Engineer: The target is FliJ, a gammaproteobacterial flagellar protein, and the site spans two helical stretches and the loop between them. The binder is a nanobody, numbered sequentially.

Target sequence: MSPFITDIFAAQQACLDAMRSGDVERTHTAWQRYDERIRRMPLADLLPADLRRVLVGHRALEEAASAARDKLAEQRQTMTRQQDADRAYRSSQAGTVQR

Starting nanobody: QVQLVESGGGLVQAGDSLRLSCAASGRTFSDYTYGWFRQALGKEREFVAVIFYFMRGGYYTDSVKGRFTISRDNAKNTVYLQMNSLKPEDTAVYYCARLQGVAIIEVEDASAADYWGQGTQVTVSS

Backbone model:
Amino acid sequence: MSPFITDIFAAQQACLDAMRSGDVERTHTAWQRYDERIRRMPLADLLPADLRRVLVGHRALEEAASAARDKLAEQRQTMTRQQDADRAYRSSQAGTVQR
Amino acid sequence: QVQLVESGGGLVQAGDSLRLSCAASGRTFSDYTYGWFRQALGKEREFVAVIFYFMRGGYYTDSVKGRFTISRDNAKNTVYLQMNSLKPEDTAVYYCARLQGVAIIEVEDASAADYWGQGTQVTVSS
Repeated sequence: MSPFITDIFAAQQACLDAMRSGDVERTHTAWQRYDERIRRMPLADLLPADLRRVLVGHRALEEAASAARDKLAEQRQTMTRQQDADRAYRSSQAGTVQR
Repeated sequence: QVQLVESGGGLVQAGDSLRLSCAASGRTFSDYTYGWFRQALGKEREFVAVIFYFMRGGYYTDSVKGRFTISRDNAKNTVYLQMNSLKPEDTAVYYCARLQGVAIIEVEDASAADYWGQGTQVTVSS
């Protein structure tokens, strides 16, 4: 396996680790570095098996990113429901207190 | 739903060049991987080239390396195949295909495509 392919796999793993950590800045940095490397991948001499491995890894990154986005959307929806309930409760309590 | 419309085929002589175009309809063109396949008379459809949405270069079958170039223009929703130094062995119907995102594990497998163009005939006379 060429050093370039090893570097790609390492960059893919770094993206996965960063996403799992929940660190937004680390995740952005890892994706930026991965994008720079994968964009310039030397395809001319790449064995089909190595291309397959790279594609599997890229798919894993996209699936993980999709799952992270879905989890954040769920968290925002929960917070919005909480905020609406809190506003309704405070409005009810404010009316009671005014009395 | 996506439609792929190919153009640029024709009859040429060995050594000539042709450029095939594949115009894709619909949204999200830039999110997908596209490929070219070809089918010669009496043969199975074979992989020619692929261009991934997340890489700069194309990946090619051995018989066309150095002669063919796949490219894309995301502003025009169009994929191209520049074919130089054409040989009689390149005679085939050429098909454009959209491959389902990055989920495609076997890019050389025609079953990985979710949409196909109608095909355009390229005939190279000796």

Analyst: All structures and outcomes here are computed, with no experimental confirmation. Initially, the nanobody's CDR2 covers a hydrophobic patch including target Ile38, Leu43, Leu51 and Leu55, while CDR3 lies along the helix carrying target Arg52 and Arg59.

Engineer: What happens with tryptophan in place of the binder's Gly58 and tyrosine in place of Glu106?

Analyst: Predicted affinity decreases sharply. Gly58 in CDR2 grazes target Leu43, and Glu106 in CDR3 forms a salt bridge with target Arg52. The mutant cannot be placed reliably; added bulk, lost charge or both could be responsible.

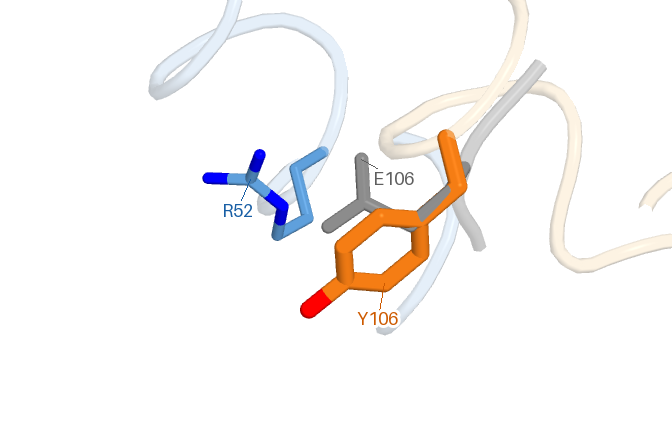
Tyrosine in place of Glu106, overlaid on the parent pose near Arg52, with the old side chain gray, the new orange and target residues blue. Dashes in these pictures mark polar contacts in a single prediction; the text counts only contacts that most of the models share.

Engineer: And isoleucine in place of Val107, in CDR3?

Analyst: It is far inferior by the score. Valine lightly touches target Leu51 and Leu55, and the mutant has no dependable pose. Those contacts don't explain such a response to one extra carbon.

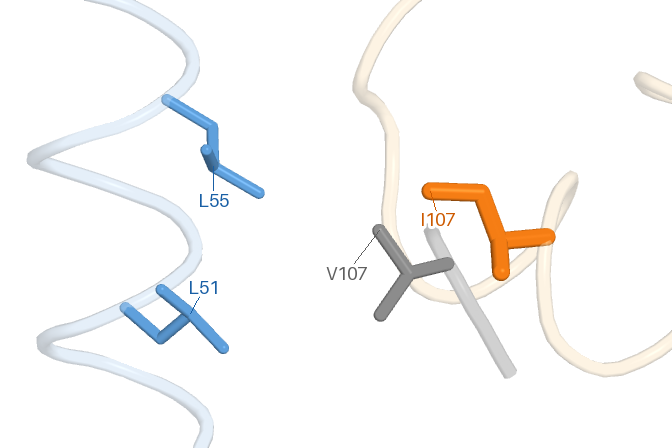
Isoleucine in place of Val107, overlaid on the parent pose near target Leu51 and Leu55.

Engineer: What about valine in place of Ile105, also in CDR3?

Analyst: Predicted affinity is essentially unchanged. Isoleucine rests against target Arg52 and Val56, whereas the shorter valine only skims them and Leu55. The starting sequence remains the parent.

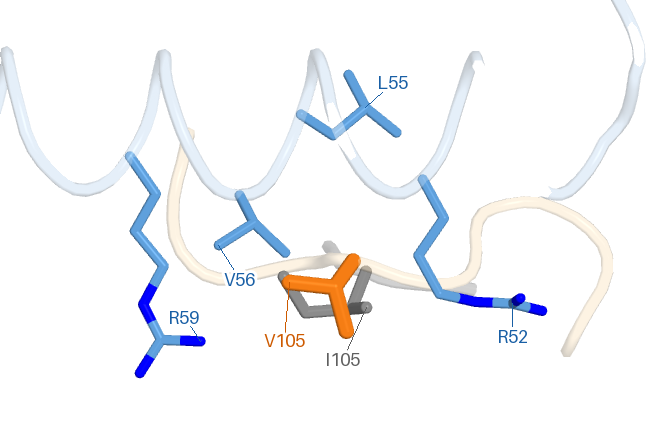
Valine in place of Ile105, beside target Arg52, Leu55, Val56 and Arg59.

Engineer: How about glutamate in place of Arg56 with aspartate in place of Glu108?

Analyst: Predicted affinity is higher, so this becomes the parent sequence. Binder position 56 keeps its packing and backbone-to-backbone hydrogen bond with target Arg39, while neither residue at 108 makes lasting contact. Binder Tyr59 gains a hydrogen bond to the target's Leu46 backbone, and Met55 loses its packing on target Met41. A negative charge plausibly suits Arg39 better than a positive one, but neither mutation is tested alone.

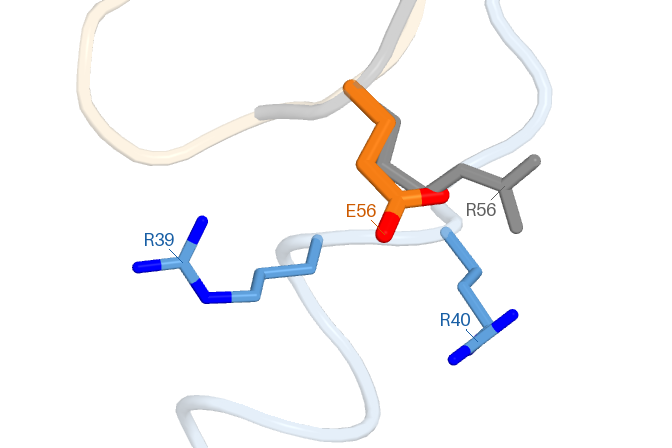
Glutamate in place of Arg56, beside target Arg39 and Arg40.

Engineer: Within CDR2, what do leucine in place of Tyr53 and histidine in place of Phe54 do?

Analyst: The pair is computed to be strongly unfavorable. Tyr53 hydrogen-bonds to target His58 and Glu62, and Phe54 nestles against target Ile38, Leu55 and His58. No clear binding mode remains, perhaps because leucine cannot form those bonds and histidine is more polar than phenylalanine.

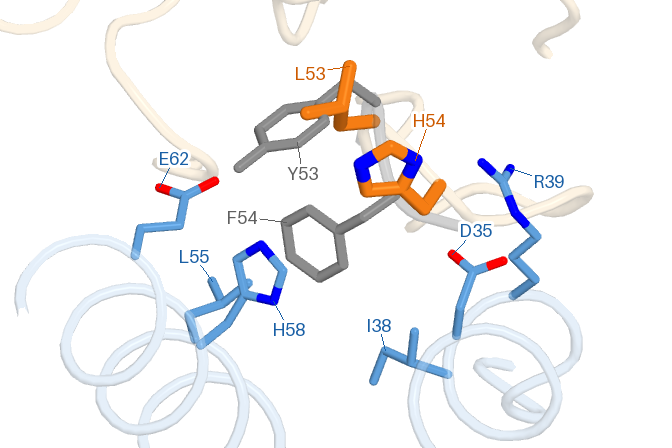
Leucine in place of Tyr53 and histidine in place of Phe54, overlaid on the parent pose near target Ile38, His58 and Glu62.

Engineer: And glutamine in place of Phe54 with leucine in place of Tyr59?

Analyst: Predicted affinity is much lower. Besides bonding to the target backbone, Tyr59 lies against target Leu43 and Leu51. Both aromatic rings leave the hydrophobic patch together, which may be why the mutant's position is uncertain.

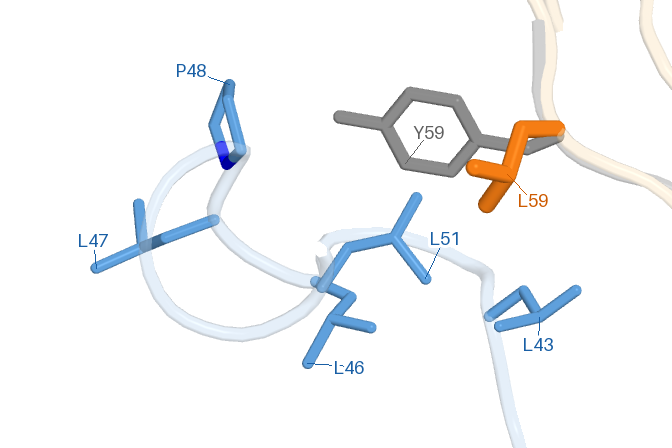
Leucine in place of Tyr59, overlaid on the parent pose near target Leu43, Leu46 and Leu51.

Engineer: What does asparagine in place of Gly57 do in CDR2?

Analyst: The score is about level. Glycine brushes target Arg39 and Leu43; asparagine packs against Leu43 and hydrogen-bonds to the target's Met41 backbone. The new bond may merely replace one with water, and the mutation is not kept.

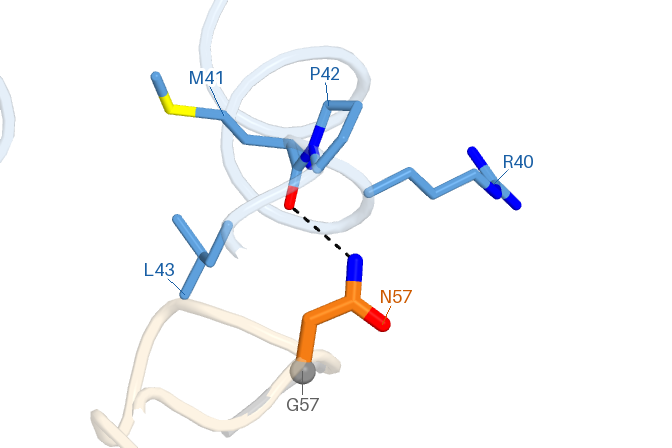
Asparagine in place of Gly57, beside target Met41 and Leu43.

Engineer: What about phenylalanine in place of both Tyr53 and Tyr59?

Analyst: This mutant is far inferior by the score. The rings remain, but the hydroxyls that can bond to target His58, Glu62 and the Leu46 backbone are gone, and no credible pose emerges. At least one hydroxyl probably matters.

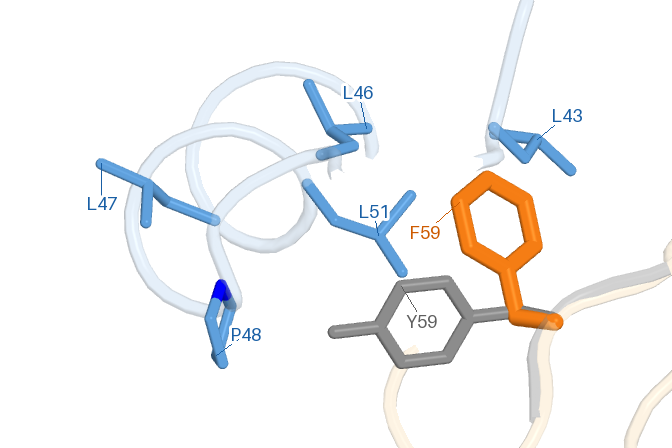
Phenylalanine in place of Tyr59, overlaid on the parent pose near target Leu43, Leu46 and Leu51.

Engineer: How does valine in place of Ile105 fare in the current parent sequence?

Analyst: Predicted affinity again holds steady. Here isoleucine only grazes target Pro48, Leu51 and Leu55, and valine makes no persistent contact, so there seems little to lose.

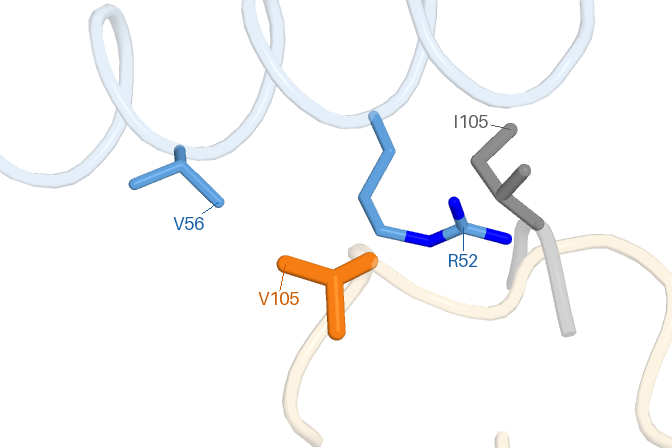
Valine in place of Ile105, near target Arg52 and Val56, with the parent overlaid on the new pose.

Engineer: And arginine in place of Tyr53 with tyrosine in place of Met55?

Analyst: Predicted affinity decreases steeply, with no trustworthy pose. Arginine may not reproduce tyrosine's bonds to target His58 and Glu62, and a rigid ring may not fit where flexible Met55 meets target Ile38 and Leu43. The two effects cannot be separated.

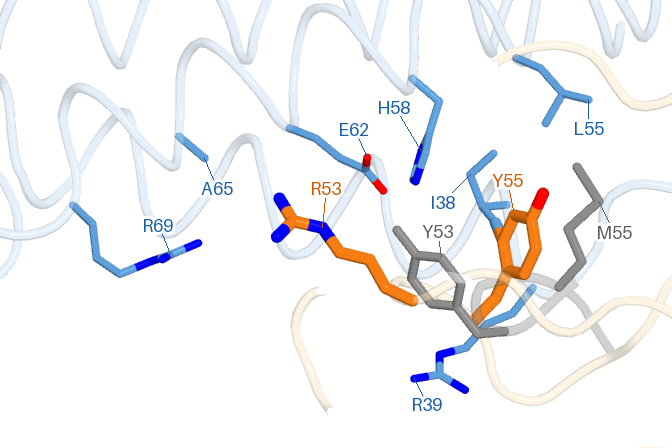
Arginine in place of Tyr53 and tyrosine in place of Met55, near target Ile38, His58 and Glu62.

Engineer: What happens with glycine in place of Glu106?

Analyst: It is computed to be unfavorable. The salt bridge to target Arg52 disappears, and glycine makes no regular contact. That suggests the charge pair helps in this parent, though glycine may also loosen the loop.

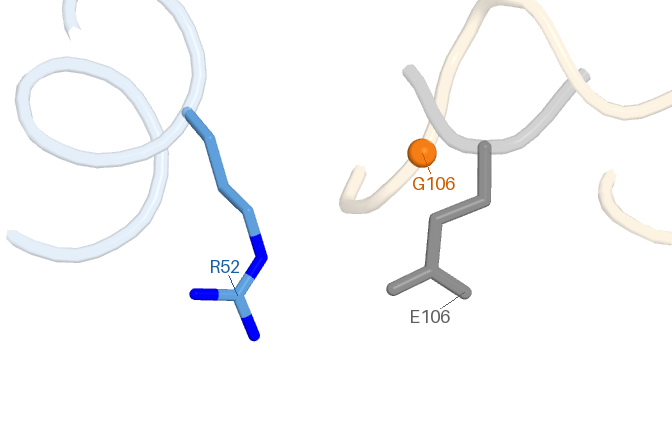
Glycine in place of Glu106, near target Arg52.

Engineer: How about methionine in place of Phe52 with asparagine in place of Phe54?

Analyst: Predicted affinity is far lower. Phe52 covers target Leu51 and Leu55, beside Phe54's patch, and the mutant finds no convincing arrangement. Flexible methionine and small, polar asparagine probably replace these broad hydrophobic faces poorly.

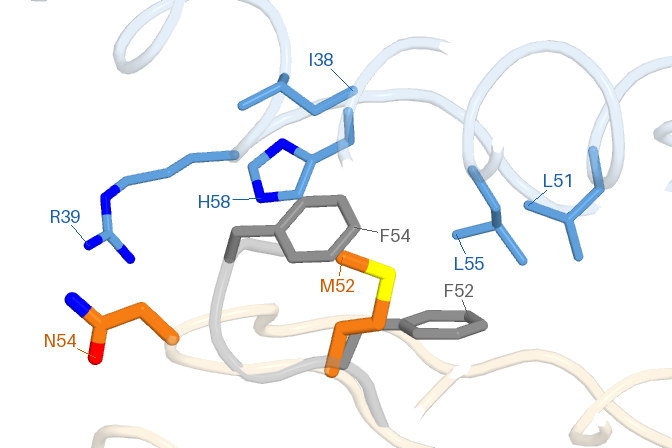
Methionine in place of Phe52 and asparagine in place of Phe54, overlaid on the parent pose near target Ile38, Leu51 and Leu55.

Engineer: And alanine in place of Gly57 with leucine in place of Ile105?

Analyst: The pair is computed to be roughly neutral. Light touches become fuller packing, alanine against target Leu43 and leucine against target Leu51, Arg52 and Leu55. That brings no evident benefit, so the parent sequence stays.

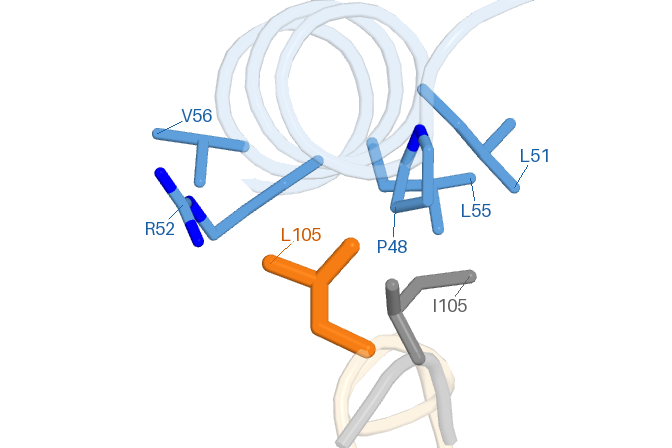
Leucine in place of Ile105, beside target Leu51, Arg52 and Leu55.

Engineer: What about proline in place of Gly101, in CDR3?

Analyst: Predicted affinity hardly moves. Glycine has no stable contact, while proline just reaches target Arg59, and binder Tyr59 loses its bond to target Leu46. The loop seems to tolerate stiffening, and that bond may be dispensable. The mutation is set aside.

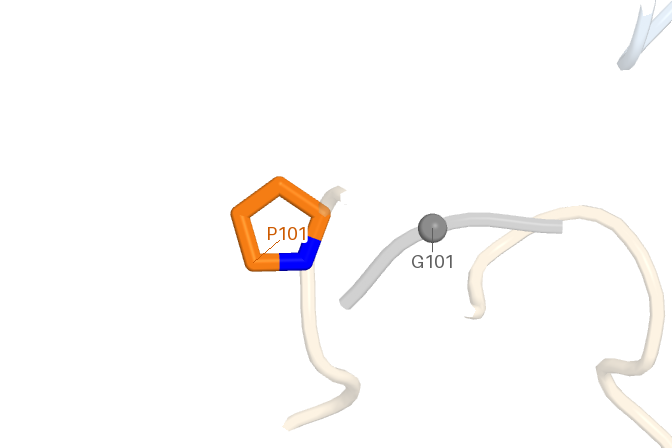
Proline in place of Gly101, with no target residue near enough to draw.

Engineer: And tyrosine in place of Val107?

Analyst: Predicted affinity increases, making this the parent sequence. Valine has no consistent contact here, whereas tyrosine lies against target Leu51 and Leu55. Binder Ile105 takes over packing on target Arg59 from Val102, and Tyr59 lets go of target Leu43. Given isoleucine's result in the earlier parent, the ring's reach and flat shape may matter more than hydrophobicity alone.

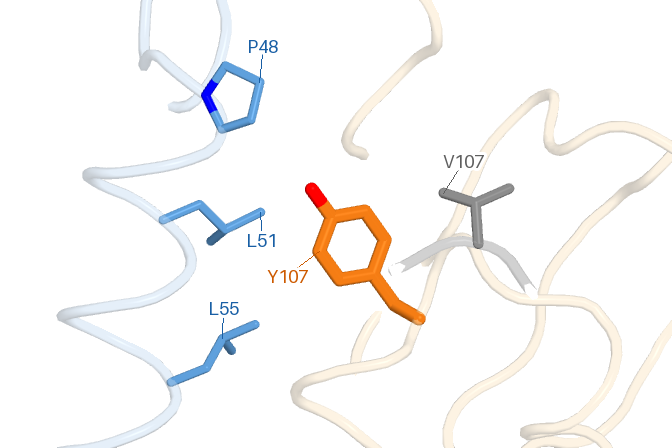
Tyrosine in place of Val107, beside target Pro48, Leu51 and Leu55, with the earlier parent overlaid on the new pose.

Engineer: What about valine in place of both Ile104 and Ile105?

Analyst: The score is much the same, so neither is kept. Position 104 slips from packing on target Leu55 to grazing it. Position 105 still packs against target Leu55, Val56 and Arg59, and trades packing on Arg52 for a backbone hydrogen bond. Binder Asp108 gains a salt bridge to target Arg52, so gains and losses may cancel.

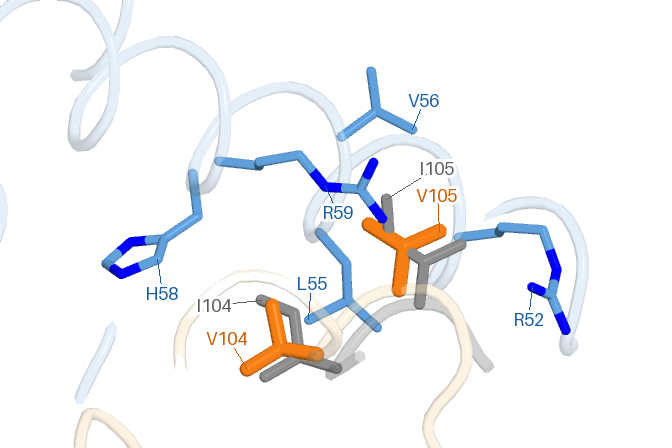
Valine in place of Ile104 and Ile105, beside target Arg52, Leu55, Val56 and Arg59.

Engineer: Which design is best overall?

Analyst: The one with glutamate in place of Arg56, tyrosine in place of Val107 and aspartate in place of Glu108. It is far superior to the start by the score, with a confidently modelled interface.

Final sequence: QVQLVESGGGLVQAGDSLRLSCAASGRTFSDYTYGWFRQALGKEREFVAVIFYFMEGGYYTDSVKGRFTISRDNAKNTVYLQMNSLKPEDTAVYYCARLQGVAIIEYDDASAADYWGQGTQVTVSS

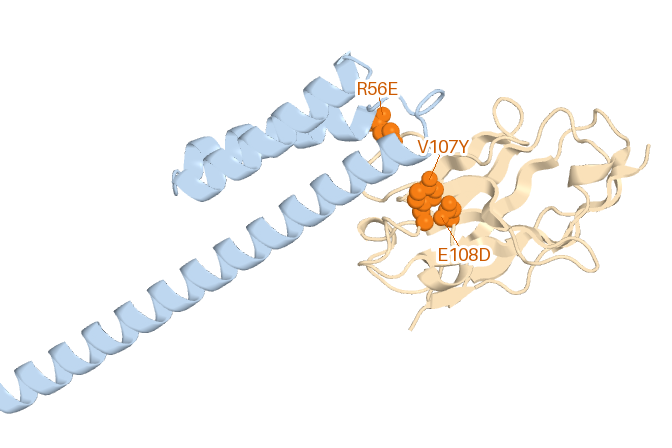
The final complex, with the target pale blue, the binder pale orange and the changed side chains as orange spheres.

Engineer: So what does this target want from a binder?

Analyst: The predictions favor hydrophobic cover for target Ile38, Leu43, Leu51 and Leu55, supplied by binder Phe52, Phe54, Met55, Tyr59 and Tyr107. They also favor Tyr53 bonding to target His58 and Glu62, and possibly an acidic residue at binder position 56, beside target Arg39. Glu106 looks worth keeping, although its salt bridge is not among the final contacts. Binder positions 57, 101, 104 and 105 tolerate the substitutions tried. The predictions argue against isoleucine at 107, glycine at 106, and replacing the CDR2 aromatics, though those are only ever changed in paired mutations.